User: The target is antibiotic biosynthesis monooxygenase: MIKVLIERVIAEGLEVPYEAAARNILQRAIQSPGYLFGESFIDMQRPNYRFVIVTWQNYHSWERWEQSPERRECLDAFAPLLLEEEKITLLEPL
The starting nanobody, numbered sequentially along the chain, is: QVQLQESGGGLVQPGGSLRLSCAASGTIIALVGMGWYRQAPGKERELVASIDPDGELLYAESVEGRFTISRDNVKNTLYLQMNSLKPEDTAMYYCRDLRTFSWGQGTQVTVSS

Structure prediction before any mutation:
């Protein structure tokens, strides 16, 4: 089991279209083999700073999804909404 | 290495027009998404307009109907035609390669009477 921390910085005023795009990528990820759970968060002081923590069965399941054409298509829809490339941090239990 | 060079900014009166250019190298703009962004003093950088590889356009609500994004794939150059300029459009304008998130240096647009 691994956790994937995803950090995104949203261009000003694009929170609504971001949330729609974020629901779409999550919907696609939920159907991917090895997906377990996900939560979305917002920085309480900087609402354009968004965080997602997803749990996958293992690194291979995450890697398959991460490299999929499906994820690429979703990320291309995100690109104009973001100020910078999303930051991904892979975490495993200690 | 993606390099982006903006030009065409300047000082203009309200109601005036400007055309911004972004010369790109190290990327083929016809194959990647491109966008124009702006940042006013004390504000976060915001999207102005974008064009994806399929030619699909996205405009910020504040500029829709006044600004037009376009590209010249032969010259590998992105454009922003800005009409009916308002003082609120005063900002540093940046072009960006949406695939690599590379930024240009920016060009200043100042709209004042």
């Amino acid at each position: 089991m691994i956790k994937v921390l995803i950090e995104r910085v949203i261009a000003e005023g694009l929170e609504v279209p971001y949330e729609a795009a974020a629901r779409n990528i999550l919907q696609r990820a939920i159907q991917s083999p090895g997906y377990l759970f996900g939560e979305s968060f917002i920085d309480m002081q900087r609402p354009n700073y968004r965080f997602v923590i997803v749990t996958w069965q293992n690194y291979h399941s995450w890697e398959r999804w991460e490299q999929s054409p499906e994820r690429r298509e979703c990320l291309d829809a995100f690109a104009p909404l973001l100020l910078e490339e999303e930051k991904i941090t892979l975490l495993e239990p200690l | 290495q993606v390099q982006l060079q903006e030009s065409g900014g300047g000082l203009v009166q309200p109601g005036g027009s400007l055309r911004l250019s972004c010369a790109a190298s190290g990327t083929i703009i016809a194959l990647v998404g491109m966008g124009w962004y702006r940042q006013a003093p004390g504000k976060e950088r915001e999207l102005v307009a974008s064009i994806d590889p399929d030619g699909e356009l996205l405009y910020a609500e504040s500029v829709e109907g006044r600004f037009t994004i376009s590209r010249d794939n032969v010259k590998n150059t992105l454009y922003l035609q800005m009409n009916s300029l308002k003082p609120e459009d005063t900002a540093m304008y940046y072009c960006r390669d949406l695939r690599t998130f590379s930024w240009g240096q920016g060009t200043q647009v100042t709209v004042s009477s």

Advisor: Every structure and every effect on binding discussed here comes from computation, not experiment.

User: Is the p.Leu58Met/p.Arg99Leu mutant worse at binding than the starting design?

Advisor: Yes, it is predicted to be worse. The binder's Leu58, in CDR2, rests against target Pro80, while Arg99, in CDR3, has no steady contact. The mutant cannot be placed reliably on the target, so its new contacts are unknown. Flexible methionine may fit the proline ring less well, but either change could be responsible. The starting design remains the incumbent.

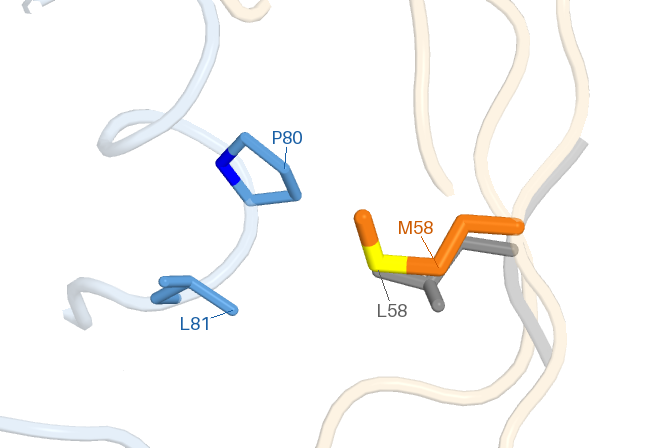
p.Leu58Met near target Pro80 and Leu81, with the old side chain gray, the new one orange and target residues blue. The close-ups each come from a single predicted structure, whose polar contacts are dashed; the text goes by what most predictions agree on, which may be fewer bonds.

User: Does p.Arg96Glu/p.Phe101Leu improve complementarity with the target?

Advisor: No, predicted binding worsens. In the binder's CDR3, Arg96 hydrogen-bonds to the backbone of target Ala79 and Leu82, and Phe101 lies against Ala79, Leu82, Glu84 and Glu85. Glutamate cannot donate hydrogen bonds to backbone carbonyls, and leucine lacks the broad face of a ring. Either loss could explain why no dependable pose emerges.

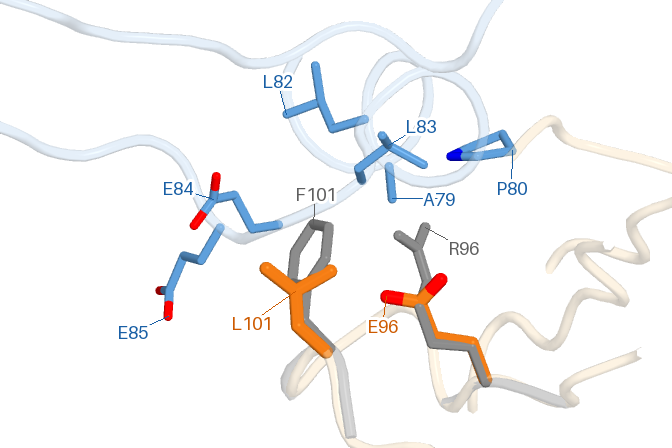
p.Arg96Glu/p.Phe101Leu laid onto the incumbent's pose, beside target Ala79, Leu82, Glu84 and Glu85.

User: So if I introduce p.Arg96Leu/p.Phe101Arg, does binding go down?

Advisor: Yes, it is predicted to drop, again without a trustworthy pose. Leucine has no side-chain donor to replace the bonds from Arg96. An arginine at 101 might seem suited to target Glu84 and Glu85, but nothing suggests it makes up for removing both original side chains.

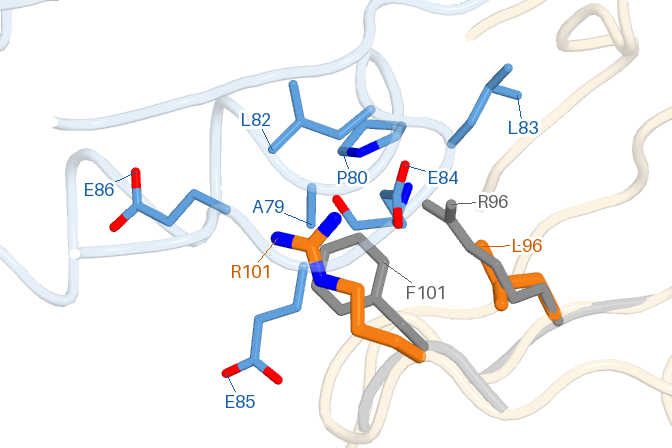
p.Arg96Leu/p.Phe101Arg laid onto the incumbent's pose, near target Ala79, Leu82, Glu84 and Glu85.

User: Is p.Ser50Asp/p.Leu58Val/p.Leu98Asp/p.Phe101Leu a weaker binder than the incumbent?

Advisor: Yes, the prediction is weaker. In the incumbent, Ser50 in CDR2 grazes target Pro80, Leu58 sits against it, and Leu98 in CDR3 covers Ala79 and Pro80. The mutant brings carboxylates to this nonpolar patch, shortens residue 58 and removes the Phe101 ring. Its placement is uncertain, and the blame cannot be divided.

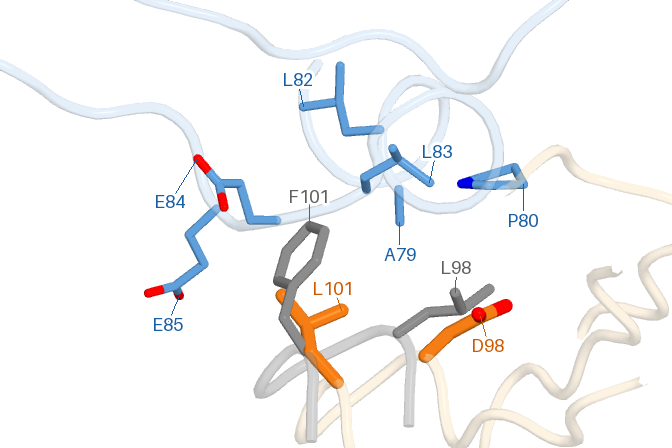
The p.Leu98Asp and p.Phe101Leu changes near target Ala79, Pro80, Leu82 and Glu84.

User: Does p.Ile28Asp/p.Val32Ile/p.Asp54Ser/p.Thr100His make a better match to the target?

Advisor: Yes, predicted binding improves, and this mutant becomes the incumbent. The contacts do not explain why. Binder positions 28 and 32 in CDR1, 54 in CDR2 and 100 in CDR3 have no steady target contact before or after, and Arg96 even loses its bond to target Ala79. An indirect effect on loop shape or charge is possible, but no single change can take credit.

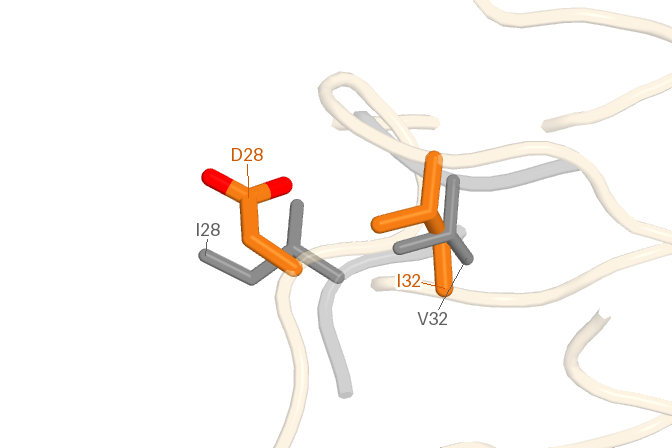
The p.Ile28Asp and p.Val32Ile changes, with no target residue close enough to be drawn.

User: If I now add p.Asp52Asn/p.Leu58Arg, does binding go down?

Advisor: No, it is predicted to go up, and both changes are carried forward. In the incumbent, Leu58 only brushes target Pro80 and Leu81, whereas Arg58 settles against Leu81, plausibly using its long aliphatic stem. Residue 52, also in CDR2, stays out of steady contact. Both changes make the binder more positive, which may suit this acidic region of the target, though their effects are not separated.

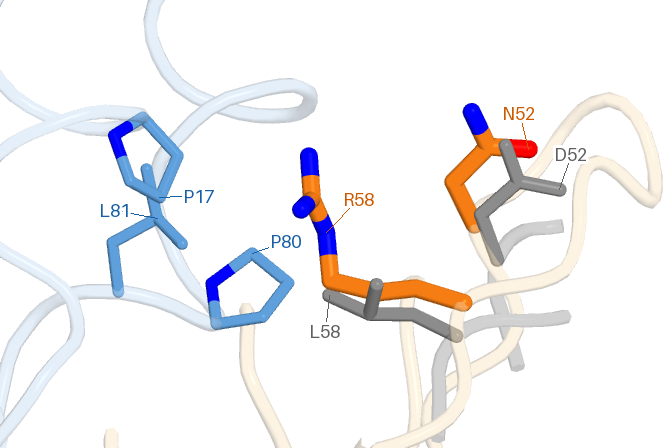
p.Asp52Asn/p.Leu58Arg with target Pro17, Pro80 and Leu81.

User: Does p.Ser50Leu/p.Pro53Val/p.Leu98Asn/p.Phe101Trp bind worse than the incumbent?

Advisor: Yes, it is predicted to be far worse. Leu50 meets target Pro80, as Ser50 does by now, and Trp101 keeps the partners of Phe101. Val53 loses the contact that Pro53, in CDR2, makes with target Asp76, and Asn98 only skims Ala79 and Pro80.

Elsewhere, binder Glu44 gains a hydrogen bond to target Asn48, and Arg96 regains its bond to Ala79. But binder Leu47 leaves Pro80, Arg58 leaves Leu81, and Arg96 stops resting on Leu83. Perhaps the bulkier side chains shift the binder, though no one change is singled out.

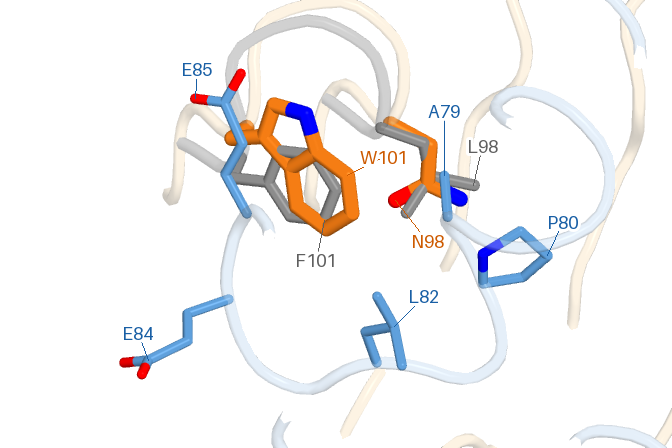
The p.Leu98Asn and p.Phe101Trp changes beside target Ala79, Pro80, Leu82 and Glu85.

User: Is complementarity improved by p.Pro53Ile/p.Arg58Ser/p.Arg99Ile/p.Phe101Asp?

Advisor: No, modelled binding worsens sharply, and no reliable pose remains. In the incumbent, Arg99 forms a salt bridge with target Asp76 and lies against Arg72 despite their like charges. The mutant removes that side chain along with those of Pro53 on Asp76 and Arg58 on Leu81. It also swaps the Phe101 ring for a negative charge where target Glu84 and Glu85 could repel it. Any of these might contribute.

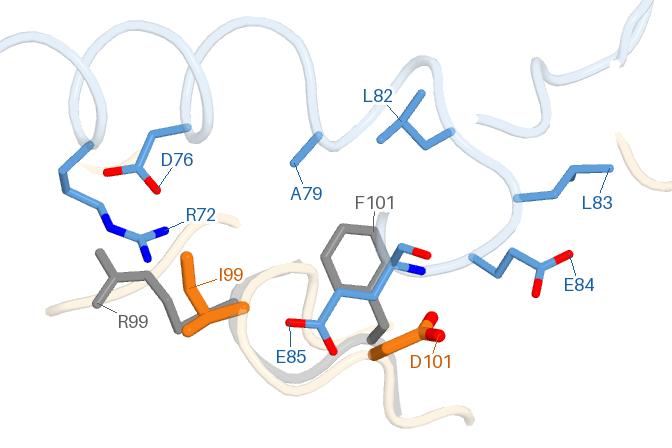
The p.Arg99Ile and p.Phe101Asp changes laid onto the incumbent's pose, near target Arg72, Asp76, Glu84 and Glu85.

User: So if I introduce p.Leu98Asn alone, does binding go down?

Advisor: No, predicted binding rises greatly, and this is the new incumbent. Leu98 presses on target Ala79 and Pro80, while Asn98 hardly reaches them. Meanwhile binder Arg96 stops resting against Leu83 and recovers its hydrogen bond to the Ala79 backbone. One reading is that asparagine leaves Arg96 room to engage the end of the target helix. The earlier mutant containing Asn98 therefore probably suffers from its other changes, or from the combination.

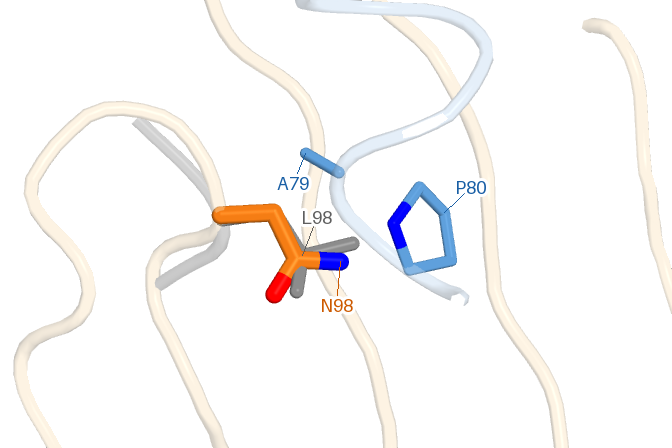
p.Leu98Asn beside target Ala79 and Pro80.

User: Is the p.Ser50Asn/p.Asn98Thr mutant worse than the incumbent?

Advisor: Yes, far worse by prediction. Asn50 keeps the contact that Ser50 has with target Pro80, and Thr98 sits more closely on Ala79 and Pro80 than Asn98 does. More contact is not necessarily a better fit. Branched threonine may crowd this spot, or the larger residue at 50 may be the problem.

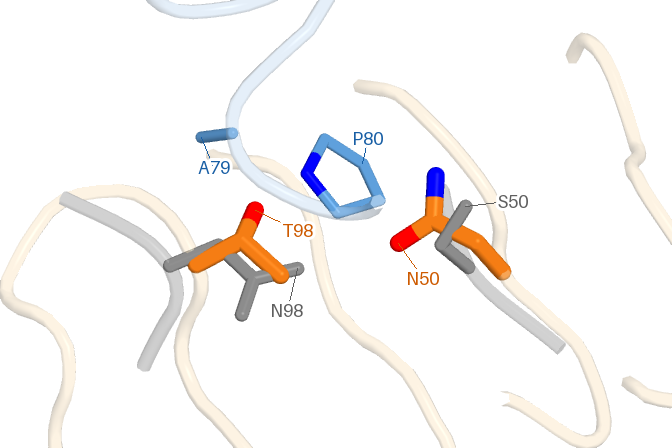
p.Ser50Asn/p.Asn98Thr with target Ala79 and Pro80.

User: Does p.Ser50Leu/p.Arg96Phe improve the fit?

Advisor: No, computed binding becomes much worse, with no convincing pose. The incumbent's Arg96 hydrogen-bonds to the backbone of target Ala79, Leu82 and Leu83, where the helix gives way to a loop, and phenylalanine cannot do that. Leucine also adds bulk where Ser50 meets Pro80, so this pair leaves the cause open.

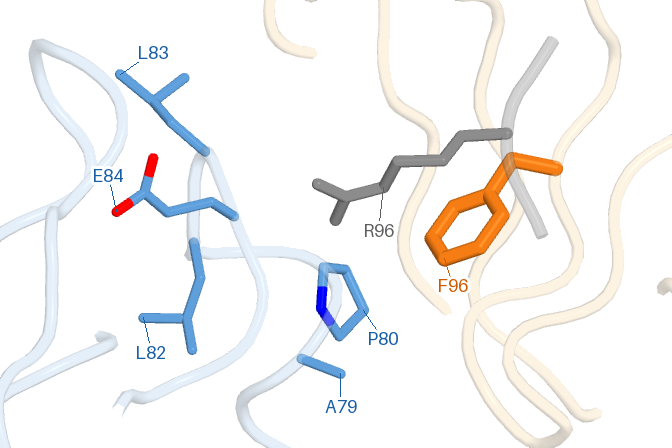
The p.Arg96Phe change near target Ala79, Leu82 and Leu83.

User: And with p.Arg96Phe by itself, does binding go down?

Advisor: Yes, it is predicted to drop steeply, and the pose is again unreliable. Replacing Arg96 is thus enough to do the damage. The end of a helix exposes backbone carbonyls that suit arginine's positive, hydrogen-donating tip. The target residues here are nonpolar, but what this position seems to recognize is their polar backbone.

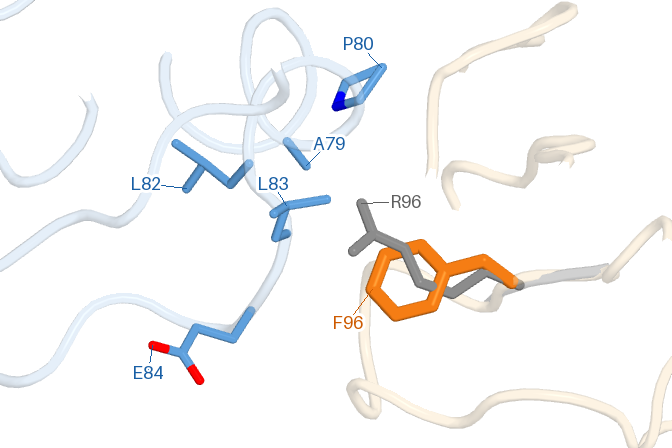
p.Arg96Phe laid onto the incumbent's pose, beside target Ala79, Leu82 and Leu83.

User: Is p.Phe101Asn worse at binding than the incumbent?

Advisor: Yes, it is expected to be much worse. Phe101 spans target Ala79, Leu82, Glu84 and Glu85, and with asparagine the binder has no well-defined placement. A small polar amide probably cannot cover the nonpolar surface offered by the alanine, the leucine and the stems of the glutamates.

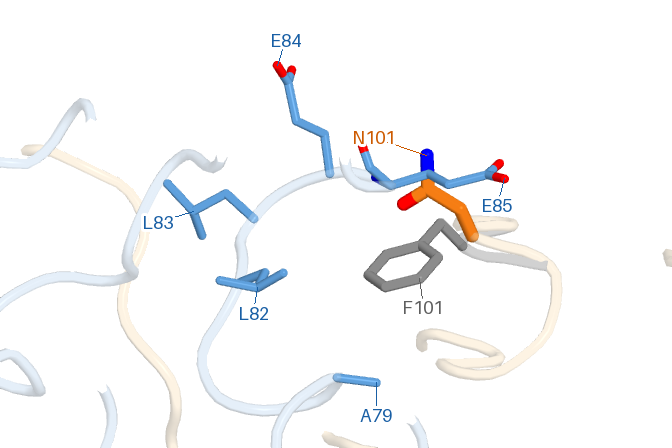
p.Phe101Asn near target Ala79, Leu82, Glu84 and Glu85.

User: Does p.Arg96Gly/p.Arg99Tyr complement the target better?

Advisor: No, predicted binding is far poorer, and the pose cannot be trusted. Glycine removes the side chain that bonds to the backbone of target Ala79, Leu82 and Leu83, while tyrosine cannot reproduce the salt bridge from Arg99 to Asp76. Losing Arg96 may well be sufficient, so this says little about Tyr99.

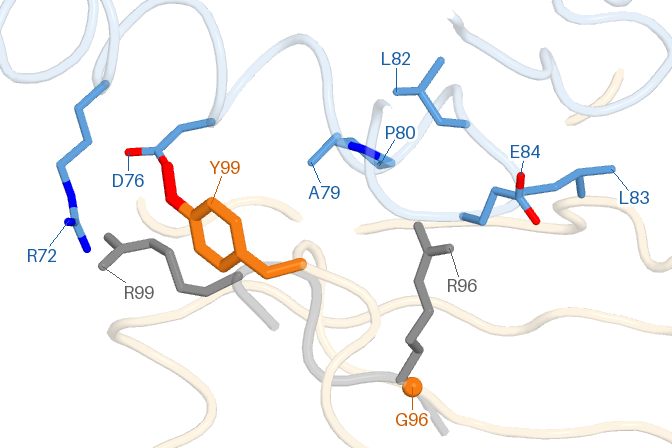
p.Arg96Gly/p.Arg99Tyr with target Arg72, Asp76, Ala79 and Leu82.

User: If I introduce only p.Phe101Leu, does binding fall?

Advisor: Yes, it falls a long way in the prediction, leaving no credible pose. Leucine preserves the nonpolar character of Phe101, so hydrophobicity alone appears insufficient. Covering the stretch from target Ala79 to Glu85 seems to take the size and flatness of a ring.

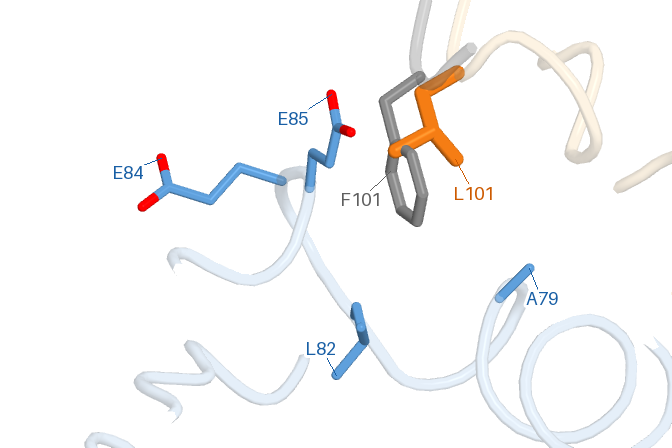
p.Phe101Leu beside target Ala79, Leu82, Glu84 and Glu85.

User: Is the p.Ser50Ala/p.Pro53Arg mutant worse than the incumbent?

Advisor: No, they are predicted to be comparable, and the incumbent stays. Ala50 rests on target Pro80 just as serine does, suggesting the hydroxyl is dispensable. Arg53 makes no steady contact, so the proline's contact with Asp76 goes, as does the salt bridge between binder Arg99 and Asp76. Those contacts apparently matter little here, unless something offsets their loss.

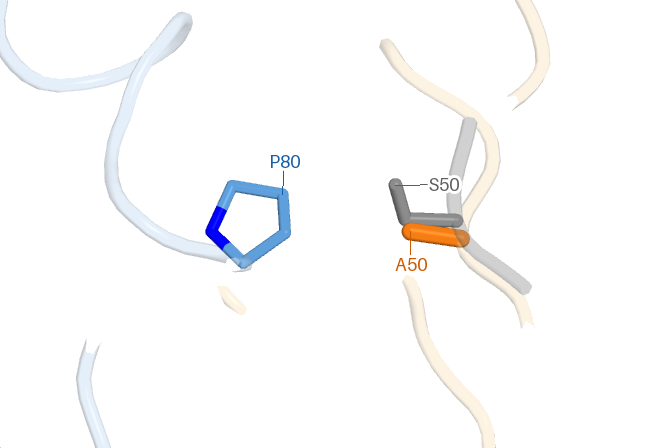
The p.Ser50Ala change next to target Pro80.

User: Does p.Arg99Glu improve complementarity?

Advisor: No, modelled binding worsens. Arg99 pairs with target Asp76 while sitting close to the positive Arg72. Glu99 removes that like-charge pairing and forms its own salt bridge with Arg72, but gives up Asp76. Since the previous mutant loses the Asp76 bridge without evident cost, the trouble may be the added negative charge near an acidic surface, or the loss of arginine's packing against Arg72.

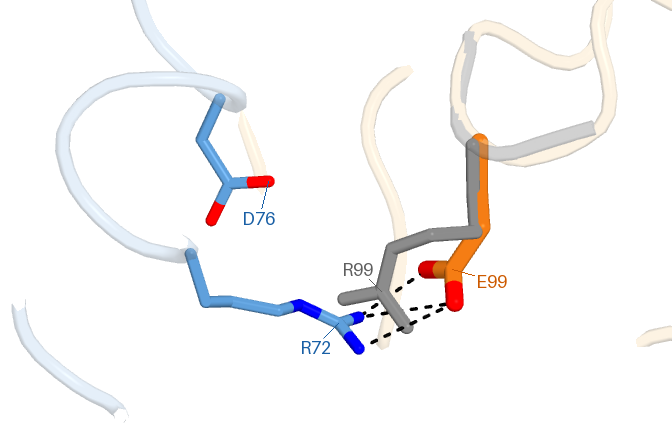
p.Arg99Glu with target Arg72 and Asp76.

User: So if I introduce p.Pro53Gln, does binding go down?

Advisor: No, it is predicted to hold about steady, so the incumbent is kept. Pro53 lies against target Asp76, and Gln53 makes only glancing contact. Together with the Arg53 mutant, this suggests that neither the proline's rigidity nor that contact is essential.

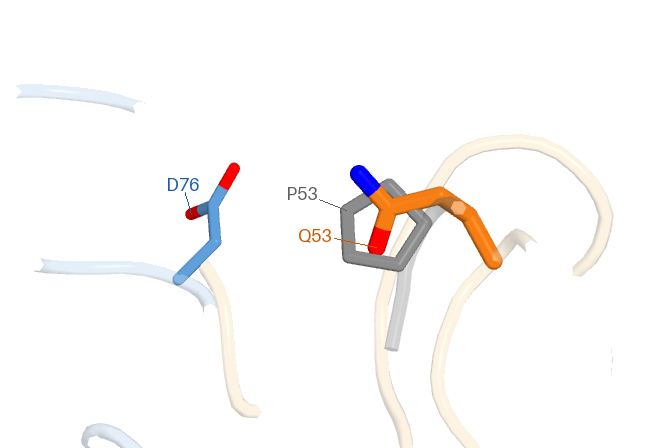
p.Pro53Gln beside target Asp76.

User: Is p.Asn98Asp/p.Phe101Tyr worse at binding than the incumbent?

Advisor: Yes, it is predicted to be worse. Where Asn98 just skirts target Ala79 and Pro80, Asp98 sits against Ala79, putting a negative charge by the helix end. Tyr101 keeps Ala79, Glu84 and Glu85 but loses the contact Phe101 has with Leu82. Either the charge or the added hydroxyl could account for the decline.

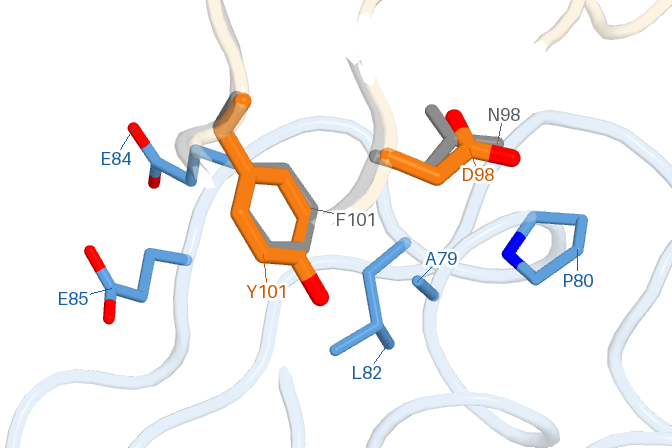
p.Asn98Asp/p.Phe101Tyr near target Ala79, Pro80, Leu82 and Glu84.

User: Which design comes out best, and what does this target want from a binder?

Advisor: The best carries p.Ile28Asp/p.Val32Ile/p.Asp52Asn/p.Asp54Ser/p.Leu58Arg/p.Leu98Asn/p.Thr100His. It has a confidently modelled interface and is predicted to bind far better than the start: QVQLQESGGGLVQPGGSLRLSCAASGTDIALIGMGWYRQAPGKERELVASINPSGELRYAESVEGRFTISRDNVKNTLYLQMNSLKPEDTAMYYCRDNRHFSWGQGTQVTVSS

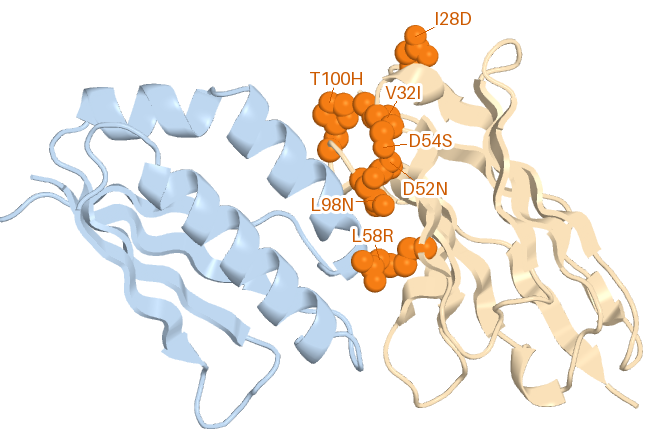
The whole final complex, with the target pale blue, the binder pale orange and the side chains that differ from the start as orange spheres.

The predictions favor a binder that grips the helix end and loop from target Ala79 to Glu85. Binder position 96 wants arginine, donating hydrogen bonds to the backbone of Ala79, Leu82 and Leu83. Position 101 wants phenylalanine, lying across Ala79, Leu82, Glu84 and Glu85. At 98, asparagine in light contact is strongly preferred to leucine.

Around these, framework Tyr37 hydrogen-bonds to the backbone of target Pro80, and framework Leu47 rests on Leu14 and Pro80, though neither is varied. Small serine or alanine suits binder position 50. Arg58 against target Leu81 is favored together with Asn52, and arginine beats glutamate at 99, beside target Arg72 and Asp76. Binder position 53 tolerates some variation.

The predictions argue most clearly against replacing Arg96 or removing the ring at 101. They also discourage new acidic residues at the interface. Larger side chains at 50 and other rings at 101 look unpromising too, although these appear only alongside other changes.